This site on a TIGR04076 family protein from Sporocytophaga poses a problem of mixed chemistry. Leucine and tyrosine side chains lie among charged groups and accessible strand backbone, so a binder has to cover nonpolar surface while finding partners for the polar atoms it buries. All structures and binding effects here are computed estimates that still await experimental testing.

Target sequence: METTQTYLKEIFATDQGAVYQCDKEGNFLLDFAGQTSAFKFPCFFALRKRINQIDLAKMISNPDTSSDIEIICPCGSNRVFVLNTMEIIQLKDLLNGAKVMMELNSILFERLYRVAV

Starting antibody Fv: VH: DVQLQESGPSLVKPSQTLSLTCSVTGDSIGNYPFSWIRKFPGNRLEYMGYVGSRVYTYYNPSLKSRISITRDTSKNQYYLDLNSVTTEDTATYYCANLELDYWGQGTLVTVSA VL: DIVLTQSPATLSVTPGNSVSLSCRASQSINNQLHWYQQKSHESPRLLIKYASESVSGIPSRFRGRGRGTRFRLSINSVETEDFGMYFCQQSNRNPWTFGGGTKLEIK

Structure prediction before any mutation:
């Protein structure tokens, strides 16, 4: 009999936030910028892709008075992130680190399963 | 079959530090985040904060810098320290996981002279 | 902080009847609203997560609905073991907050 309860385990964290994954339900919880947001796999990776597509160099080099903000509405949801350039950097680091940790964990599982005694 | 159990003193004097332990049995605490919650007389619940693995700990701003939540993976325990307590900190204290679906039994802490 | 306002504060009901409890949020919390039951001298027990998702081991007479700022917990055919306190809790924004509770008592 397996447990009937769900677990959120930390995948990656920085000083500005953390990403948790529910093993049982495949959900992610993102704690960032005073907000906690739940995502399914497709929406989480869509958010990461979107944040990585932001041209920070263009934003930083732009002399326009109103170009320091980016608005992100992931997966067509009511969730809205209104981010300045520092927050974009911080969220990018957090989501990319989480992806790396998920990839490392997948590689370790595959190696342990195939070669473990 | 994860079980959570709070322990610590039931009586603390004003201006002292309230220190509680949450002991986890049935599984390793590993990198799972755990929370502290308290219930005041009159049935008001307050989320106090949580600790993750090592770099991110969240505290309710209402507790300002009086609160510290820490962990010891070798003992499979989480800890609450609340500094400079007053009678208004009298409450039943609960430990729980982050999603608040596993709760300990709770421990009543009274702050009085 | 997001304020959760529960109504009524006390709800008296004869066992066998159905009831509905209200929780309202001061701003949109999407579906990140959870319901708890707490009986005397017990710890809170999760009844419904994410507004309407069932929790294993909870009787099907407990159902939740809502989104945004308005949420309801329904209890069909209240049983004597259902009397106690009911709290809503939001996980949308830090700090997470609880409602003031609804006491369900025998009429």
């Amino acid at each position: 009999m397996e447990t009937t309860q769900t677990y959120l385990k930390e995948i990656f964290a920085t000083d500005q936030g953390a990403v948790y994954q529910c093993d049982k339900e495949g959900n992610f919880l993102l704690d960032f910028a005073g907000q906690t947001s739940a995502f399914k796999f497709p929406c989480f990776f869509a958010l990461r892709k979107r944040i990585n597509q932001i041209d920070l160099a263009k934003m930083i080099s732009n002399p326009d008075t109103s170009s320091d903000i980016e608005i992100i509405c992931p997966c067509g949801s009511n969730r809205v992130f209104v981010l300045n350039t520092m927050e974009i950097i911080q969220l990018k680091d957090l989501l990319n680190g989480a992806k790396v940790m998920m990839e490392l964990n997948s590689i370790l599982f595959e190696r342990l399963y195939r070669v473990a005694v | 079959d994860v079980q959570l159990q709070e322990s610590g003193p039931s009586l603390v004097k004003p201006s002292q530090t309230l220190s509680l332990t949450c002991s986890v049995t049935g599984d390793s605490i590993g990198n799972y985040p755990f929370s502290w919650i308290r219930k005041f007389p009159g049935n008001r619940l307050e989320y106090m904060g949580y600790v993750g693995s090592r770099v991110y700990t969240y505290y309710n701003p209402s507790l300002k810098s009086r609160i510290s939540i820490t962990r010891d993976t070798s003992k499979n325990q989480y800890y609450l320290d609340l500094n400079s307590v007053t009678t208004e900190d009298t409450a039943t204290y609960y430990c729980a996981n982050l999603e608040l679906d596993y709760w300990g039994q709770g421990t009543l802490v009274t702050v009085s002279a | 902080d997001i304020v959760l306002t529960q109504s009524p504060a006390t709800l008296s009901v004869t066992p066998g009847n159905s009831v509905s409890l209200s929780c309202r949020a001061s701003q949109s919390i999407n579906n990140q609203l959870h319901w708890y039951q707490q009986k005397s001298h017990e710890s809170p027990r999760l009844l419904i997560k994410y507004a309407s998702e069932s929790v294993s081991g909870i009787p099907s007479r407990f159902r939740g609905r809502g989104r945004g700022t308005r949420f309801r917990l329904s209890i069909n055919s209240v049983e004597t073991e259902d009397f106690g306190m009911y709290f809503c809790q939001q996980s949308n924004r830090n700090p997470w907050t609880f409602g003031g509770g609804t006491k369900l008592e025998i009429k």

Binder residues are marked HC (heavy chain) or LC (light chain) and numbered sequentially along each chain, without an antibody numbering scheme. Unmarked residues belong to the target. Each trial modifies the reference, meaning the best design so far, and is compared with it.

Trial 1 makes HC p.Glu99Leu in CDR-H3, where the glutamate lies against Leu8 and hydrogen-bonds to its backbone. The binder bearing this mutation is predicted to outperform the reference, and replaces it. The leucine gives up the hydrogen bond and contacts Thr6 and Leu8. LC Asn92 gains a hydrogen bond to Arg79, while LC Ser91, Asn94 and Trp96 lose theirs to Thr36 or Asp31. A hydrocarbon side chain probably suits the surroundings of Leu8 better than a carboxylate, which is costly to strip of water.

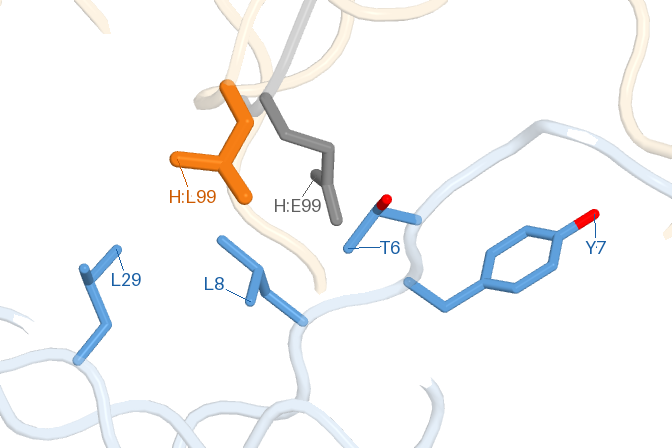
HC p.Glu99Leu near Thr6, Tyr7, Leu8 and Leu29, with the old side chain gray, the new one orange and target residues blue. Dashes in these pictures mark polar contacts in a single prediction; only those that persist from model to model count as bonds in the text.

Trial 2 combines HC p.Tyr50Arg and HC p.Arg54Lys in CDR-H2. HC Tyr50 rests on Tyr20 and hydrogen-bonds to it and Asp31, while HC Arg54 has no lasting contact. In terms of predicted binding, the pair is an improvement, and both mutations are kept. HC Arg50 forms a salt bridge with Asp31, HC Lys54 stays out of contact, and LC Ser91 and Asn92 pick up backbone hydrogen bonds with Thr36. Charge pairing is a plausible explanation, though neither mutation is tested alone.

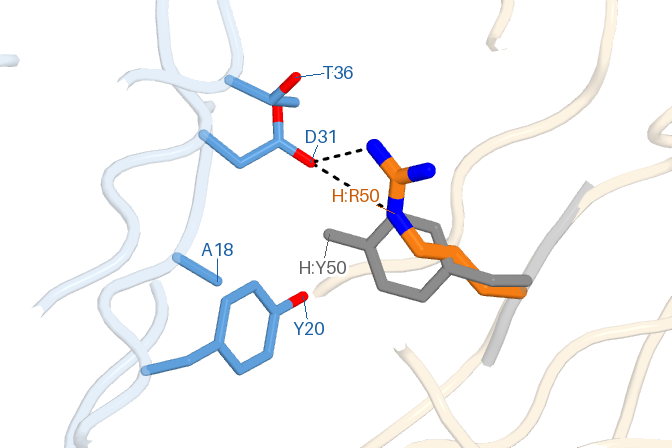
HC p.Tyr50Arg with Ala18, Tyr20, Asp31 and Thr36.

Trial 3 pairs HC p.Arg50Ile, at that salt bridge, with LC p.Ser91Met in CDR-L3, where the serine's backbone hydrogen-bonds to Thr36. After these mutations, the binder is expected to hold the target far more loosely than the reference does. No reliable bound arrangement emerges. Isoleucine cannot pair with Asp31 and methionine may crowd Thr36, so either could be responsible.

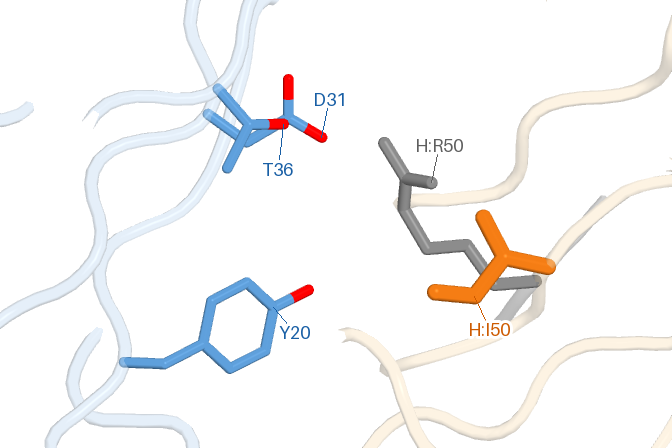
HC p.Arg50Ile with Tyr20, Asp31 and Thr36.

Trial 4 makes HC p.Tyr56Arg in CDR-H2. The tyrosine covers Gln16, Gly17, Ala18 and Asp31, and hydrogen-bonds to the aspartate. This binder is predicted to underperform the reference by a wide margin, and its position on the target is uncertain. Although arginine could pair with Asp31, it is probably a poor substitute for a rigid ring lying over small residues.

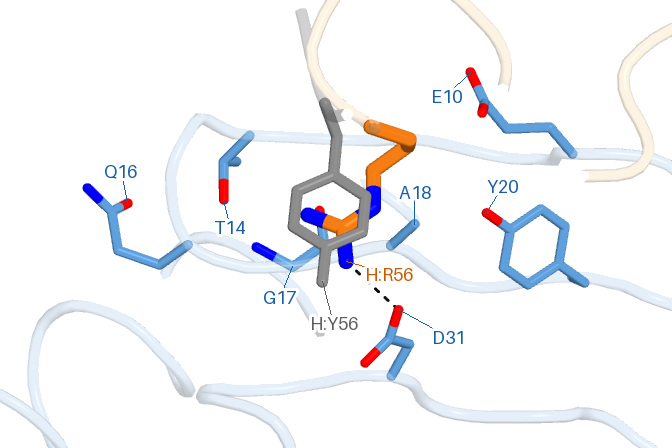
HC p.Tyr56Arg with Gln16, Gly17, Ala18 and Asp31.

Trial 5 combines HC p.Pro33Ser, at a CDR-H1 proline resting on Tyr20, with HC p.Arg50Tyr, which reverts the partner of Asp31. For predicted binding, this is a large step backward, with no dependable model of the complex. Earlier designs accommodate HC Tyr50, which casts suspicion on losing the proline's rigidity and nonpolar contact, but the salt bridge is removed at the same time.

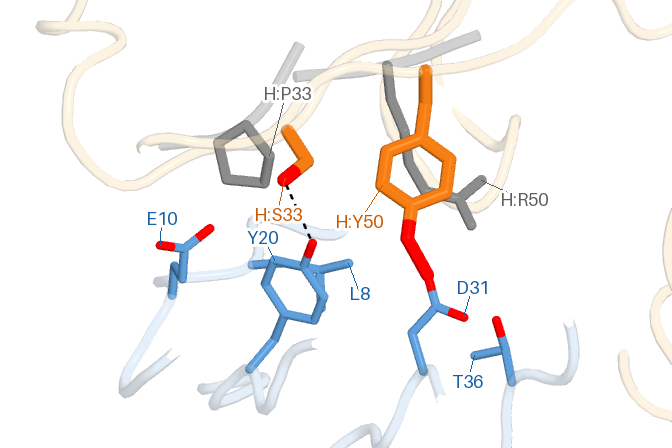
HC p.Arg50Tyr and HC p.Pro33Ser with Leu8, Glu10, Tyr20 and Asp31.

Trial 6 again replaces the ring over Gln16 to Ala18 through HC p.Tyr56Arg, adding LC p.Arg93Ser at a CDR-L3 residue that touches Gln35. The modelled grip is much looser than that of the reference, and no contacts can be assigned with confidence. The HC mutation causes a large drop alone, so the serine's own effect is unknown.

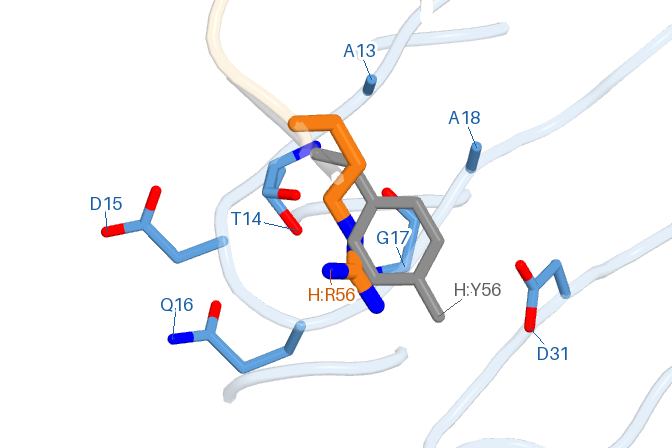
HC p.Tyr56Arg with Asp15, Gln16, Gly17, Ala18 and Asp31.

Trial 7 joins HC p.Tyr56Arg to LC p.Asn94Leu in CDR-L3. Both original side chains hydrogen-bond to Asp31, and the asparagine also pairs with Gly34 through its backbone. The binder bearing both is computed to fall far short of the reference, without a well-defined placement. Leucine cannot hydrogen-bond to Asp31, but the HC mutation could account for the result by itself.

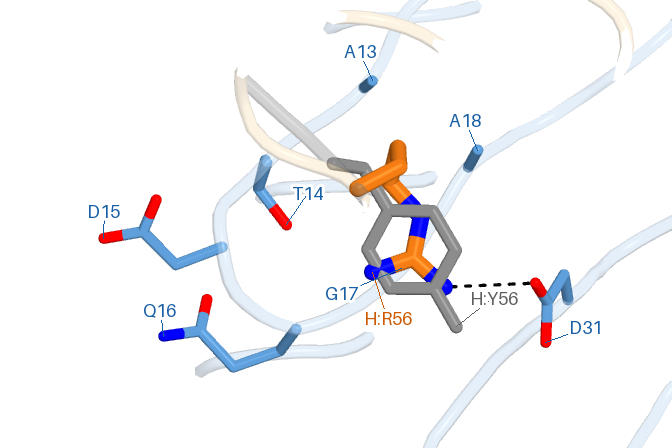
HC p.Tyr56Arg beside the Ala13 to Ala18 stretch and Asp31.

Trial 8 makes HC p.Asp101Ala in CDR-H3 and LC p.Asn30Leu in CDR-L1. The aspartate contacts Thr6 and hydrogen-bonds to its backbone, while the asparagine only grazes Asn78. In predicted binding, the pair improves on the reference, and both are carried forward. HC Ala101 still touches Thr6, LC Leu30 lies against Asn78 and Arg79, and LC Asn92 gains a hydrogen bond to Arg79. HC contacts with Gln5 and the salt bridge from LC Lys49 to Glu25 disappear. The gain may come from covering the nonpolar parts of Asn78 and Arg79, from burying less charge beside Thr6, or from both.

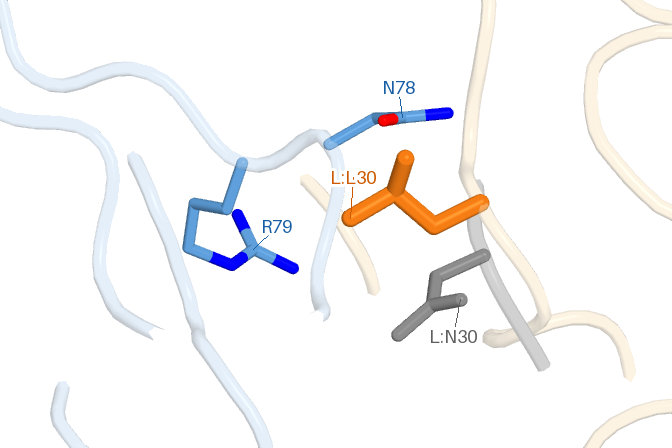
LC p.Asn30Leu with Asn78 and Arg79.

Trial 9 combines HC p.Arg50His, at the Asp31 salt bridge, with LC p.Lys49Ser, at a framework lysine that brushes Glu2 and Thr4 to Thr6. After these mutations, the predicted hold is far weaker. The histidine makes only a hydrogen bond to Asp31, the serine skims Thr3, and HC Leu98 loses contact with Leu8. A shorter, mostly neutral histidine may be an inadequate partner for Asp31, although the lysine's removal could also matter.

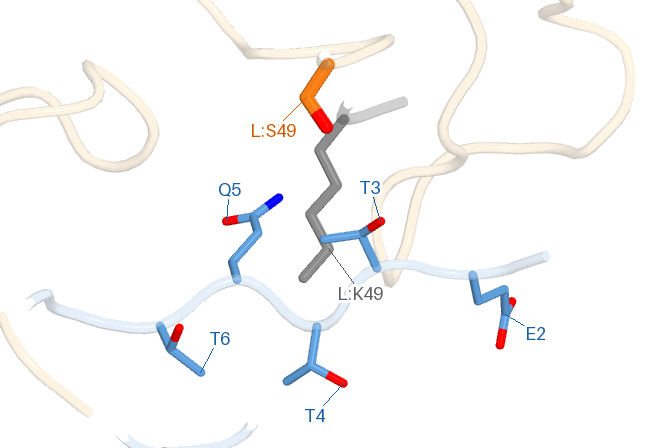
LC p.Lys49Ser beside Glu2, Thr3, Thr4, Gln5 and Thr6.

Trial 10 makes HC p.Pro33Arg, where the proline now touches Lys9 and Tyr20. This binder is predicted to perform far below the reference. The arginine forms a salt bridge with Glu10 but leaves both of the proline's partners. The new charge pair apparently cannot make up for a compact ring against Tyr20, a reading consistent with trial 5.

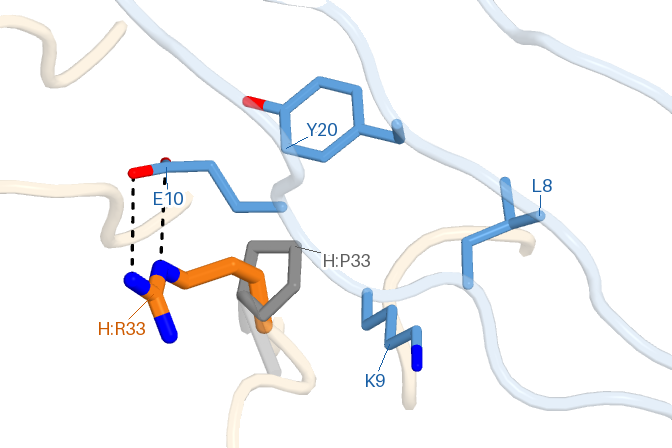
HC p.Pro33Arg with Leu8, Lys9, Glu10 and Tyr20.

Trial 11 makes LC p.Asn94Tyr, at the asparagine that hydrogen-bonds to Asp31 and the Gly34 backbone. In terms of computed binding, this is a major setback. The tyrosine preserves those bonds and adds packing against Asp31, Gly34 and Thr36. However, HC Pro33 loses Lys9, HC Leu98 loses Leu8, and LC Gln32 loses its hydrogen bond to Ala38. The larger ring may shift the binder's seating, but the local contacts do not explain the drop.

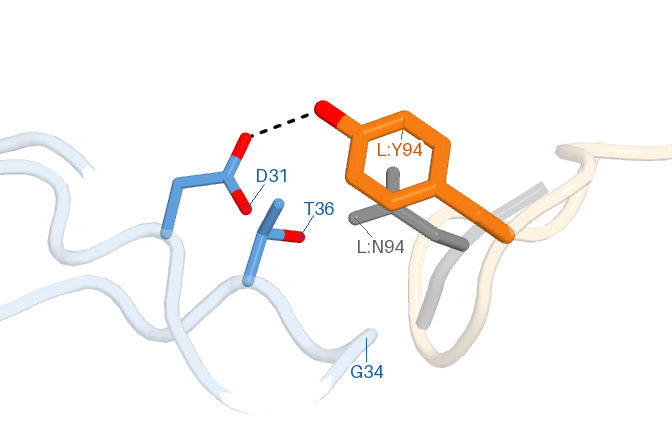
LC p.Asn94Tyr with Asp31, Gly34 and Thr36.

Trial 12 pairs HC p.Tyr56Ile, at the ring spanning Gln16 to Ala18 and Asp31, with LC p.Leu30Lys, at the leucine against Asn78 and Arg79. The binder is then expected to hold on much more loosely, and its docking is unresolved. Isoleucine, like arginine, lacks the aromatic face and hydroxyl, while lysine brings a like charge near Arg79. Their effects cannot be separated.

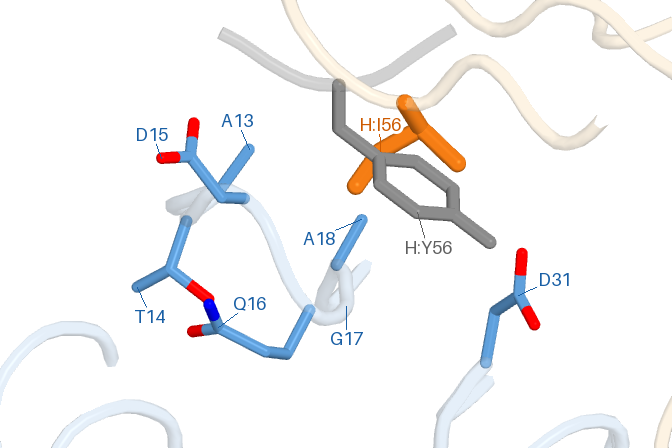
HC p.Tyr56Ile with Gln16, Gly17, Ala18 and Asp31.

Trial 13 makes LC p.Ser54Glu at a CDR-L2 position with no persistent target contact. The binder bearing it is predicted to perform like the reference, which is retained. The glutamate also stays clear of the target, so its charge probably faces solvent.

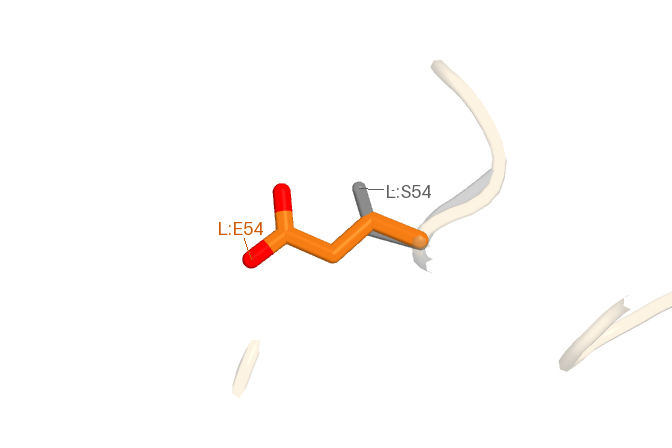
LC p.Ser54Glu, with no target residue close enough to draw.

Trial 14 combines HC p.Gly52Phe in CDR-H2 and LC p.Ser56Ile in CDR-L2, whose original residues lightly touch Glu10 and Thr4, respectively. Predicted binding takes a long step backward, and no trustworthy complex is obtained. A phenyl ring may not fit where glycine approaches Glu10, though the isoleucine may contribute too.

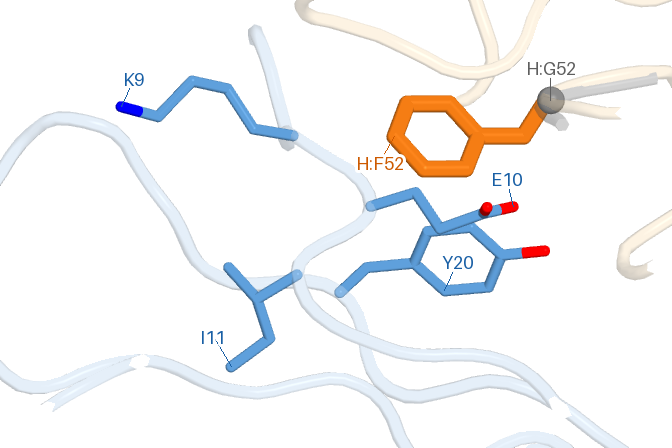
HC p.Gly52Phe, overlaid on the reference's pose, with Lys9, Glu10, Ile11 and Tyr20.

Trial 15 makes HC p.Tyr32Phe in CDR-H1, where the ring lies along Tyr7, Leu8 and Lys9. After this mutation, the modelled hold is about as tight as before, and the reference stands. Phenylalanine keeps the same contacts, suggesting that the hydroxyl adds little.

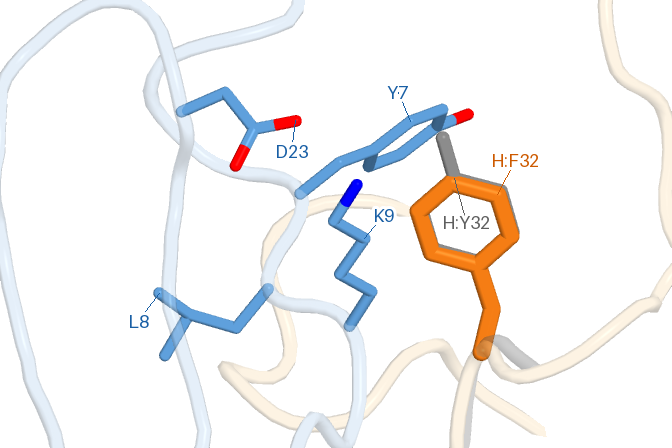
HC p.Tyr32Phe with Tyr7, Leu8, Lys9 and Asp23.

Trial 16 makes LC p.Glu53Tyr in CDR-L2, where the glutamate has no stable partner on the target. This binder is computed to roughly match the reference and is not adopted. The tyrosine finds no partner either, which likely explains why the change matters little.

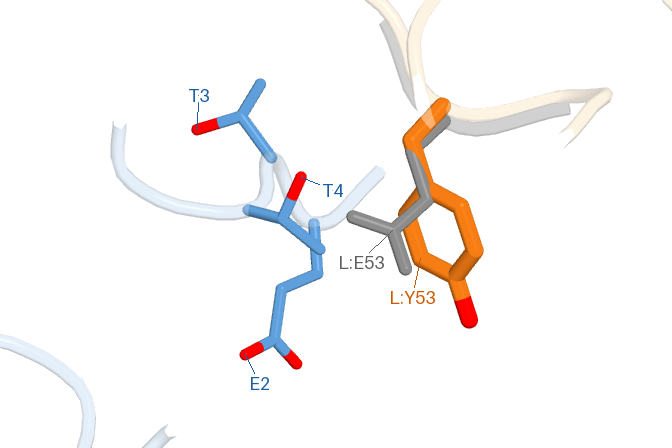
LC p.Glu53Tyr near Glu2, Thr3 and Thr4.

Trial 17 makes HC p.Leu98Tyr and HC p.Leu99Ile in CDR-H3. Both leucines contact Leu8, and HC Leu98 also touches Tyr20. For predicted binding, the pair is a large loss. The new residues keep those contacts, with the tyrosine reaching Leu29 and the isoleucine Thr6, but HC Tyr32 loses Leu8, HC Pro33 loses Lys9 and HC Ala101 loses Thr6. Extra bulk or altered branching may disturb neighboring packing, with neither mutation isolated.

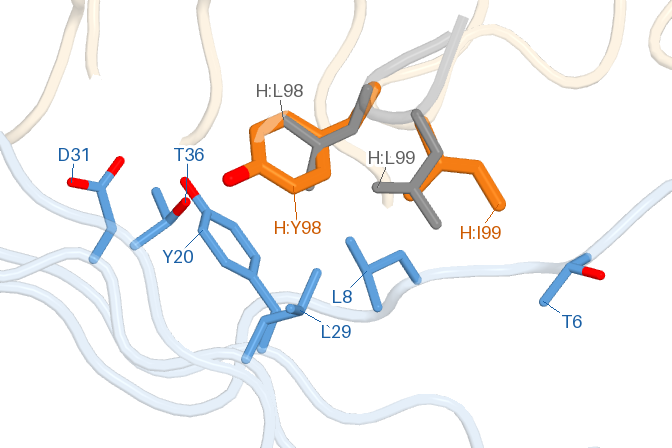
HC p.Leu98Tyr and HC p.Leu99Ile with Thr6, Leu8, Tyr20 and Leu29.

The best design overall comes from trial 8 and carries HC p.Tyr50Arg, HC p.Arg54Lys, HC p.Glu99Leu, HC p.Asp101Ala and LC p.Asn30Leu. It is predicted to bind far better than the starting antibody, through a confidently modelled interface.

Final sequence: VH: DVQLQESGPSLVKPSQTLSLTCSVTGDSIGNYPFSWIRKFPGNRLEYMGRVGSKVYTYYNPSLKSRISITRDTSKNQYYLDLNSVTTEDTATYYCANLLLAYWGQGTLVTVSA VL: DIVLTQSPATLSVTPGNSVSLSCRASQSILNQLHWYQQKSHESPRLLIKYASESVSGIPSRFRGRGRGTRFRLSINSVETEDFGMYFCQQSNRNPWTFGGGTKLEIK

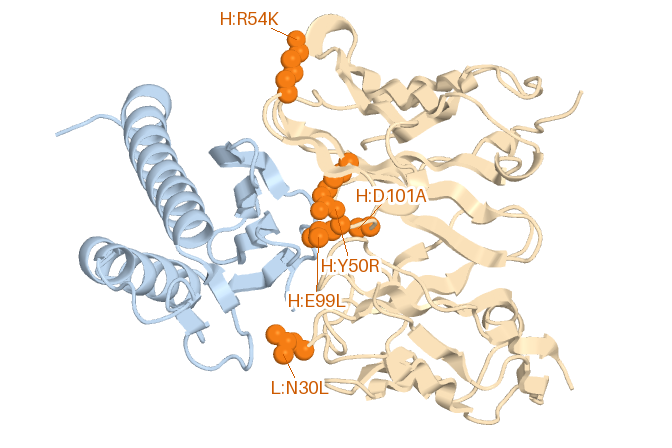
The final complex, with the target pale blue, the binder pale orange and side chains that differ from the start as orange spheres.

The predictions favor nonpolar cover from Thr6 to Lys9 and over Tyr20: leucines at HC 98 and 99, proline at HC 33, and tyrosine or phenylalanine at HC 32. Around Asp31 they favor polar partners of the right shape, namely HC Arg50, HC Tyr56 and LC Asn94, with the tyrosine also covering Gln16 to Ala18. Backbone hydrogen bonds from CDR-H1 to Glu10 and from CDR-L3 to Gly34 and Thr36 align the interface. On paired evidence only, the predictions also prefer HC Ala101 with LC Leu30, and glycine at HC 52.

They argue against glutamate beside Leu8, arginine at HC 33 or 56 despite nearby acidic residues, and a bulky ring at LC 94. An added salt bridge or extra packing can leave predicted binding worse when existing contacts are lost, while the mutations tried at LC 53 and 54, outside the contact surface, make little difference.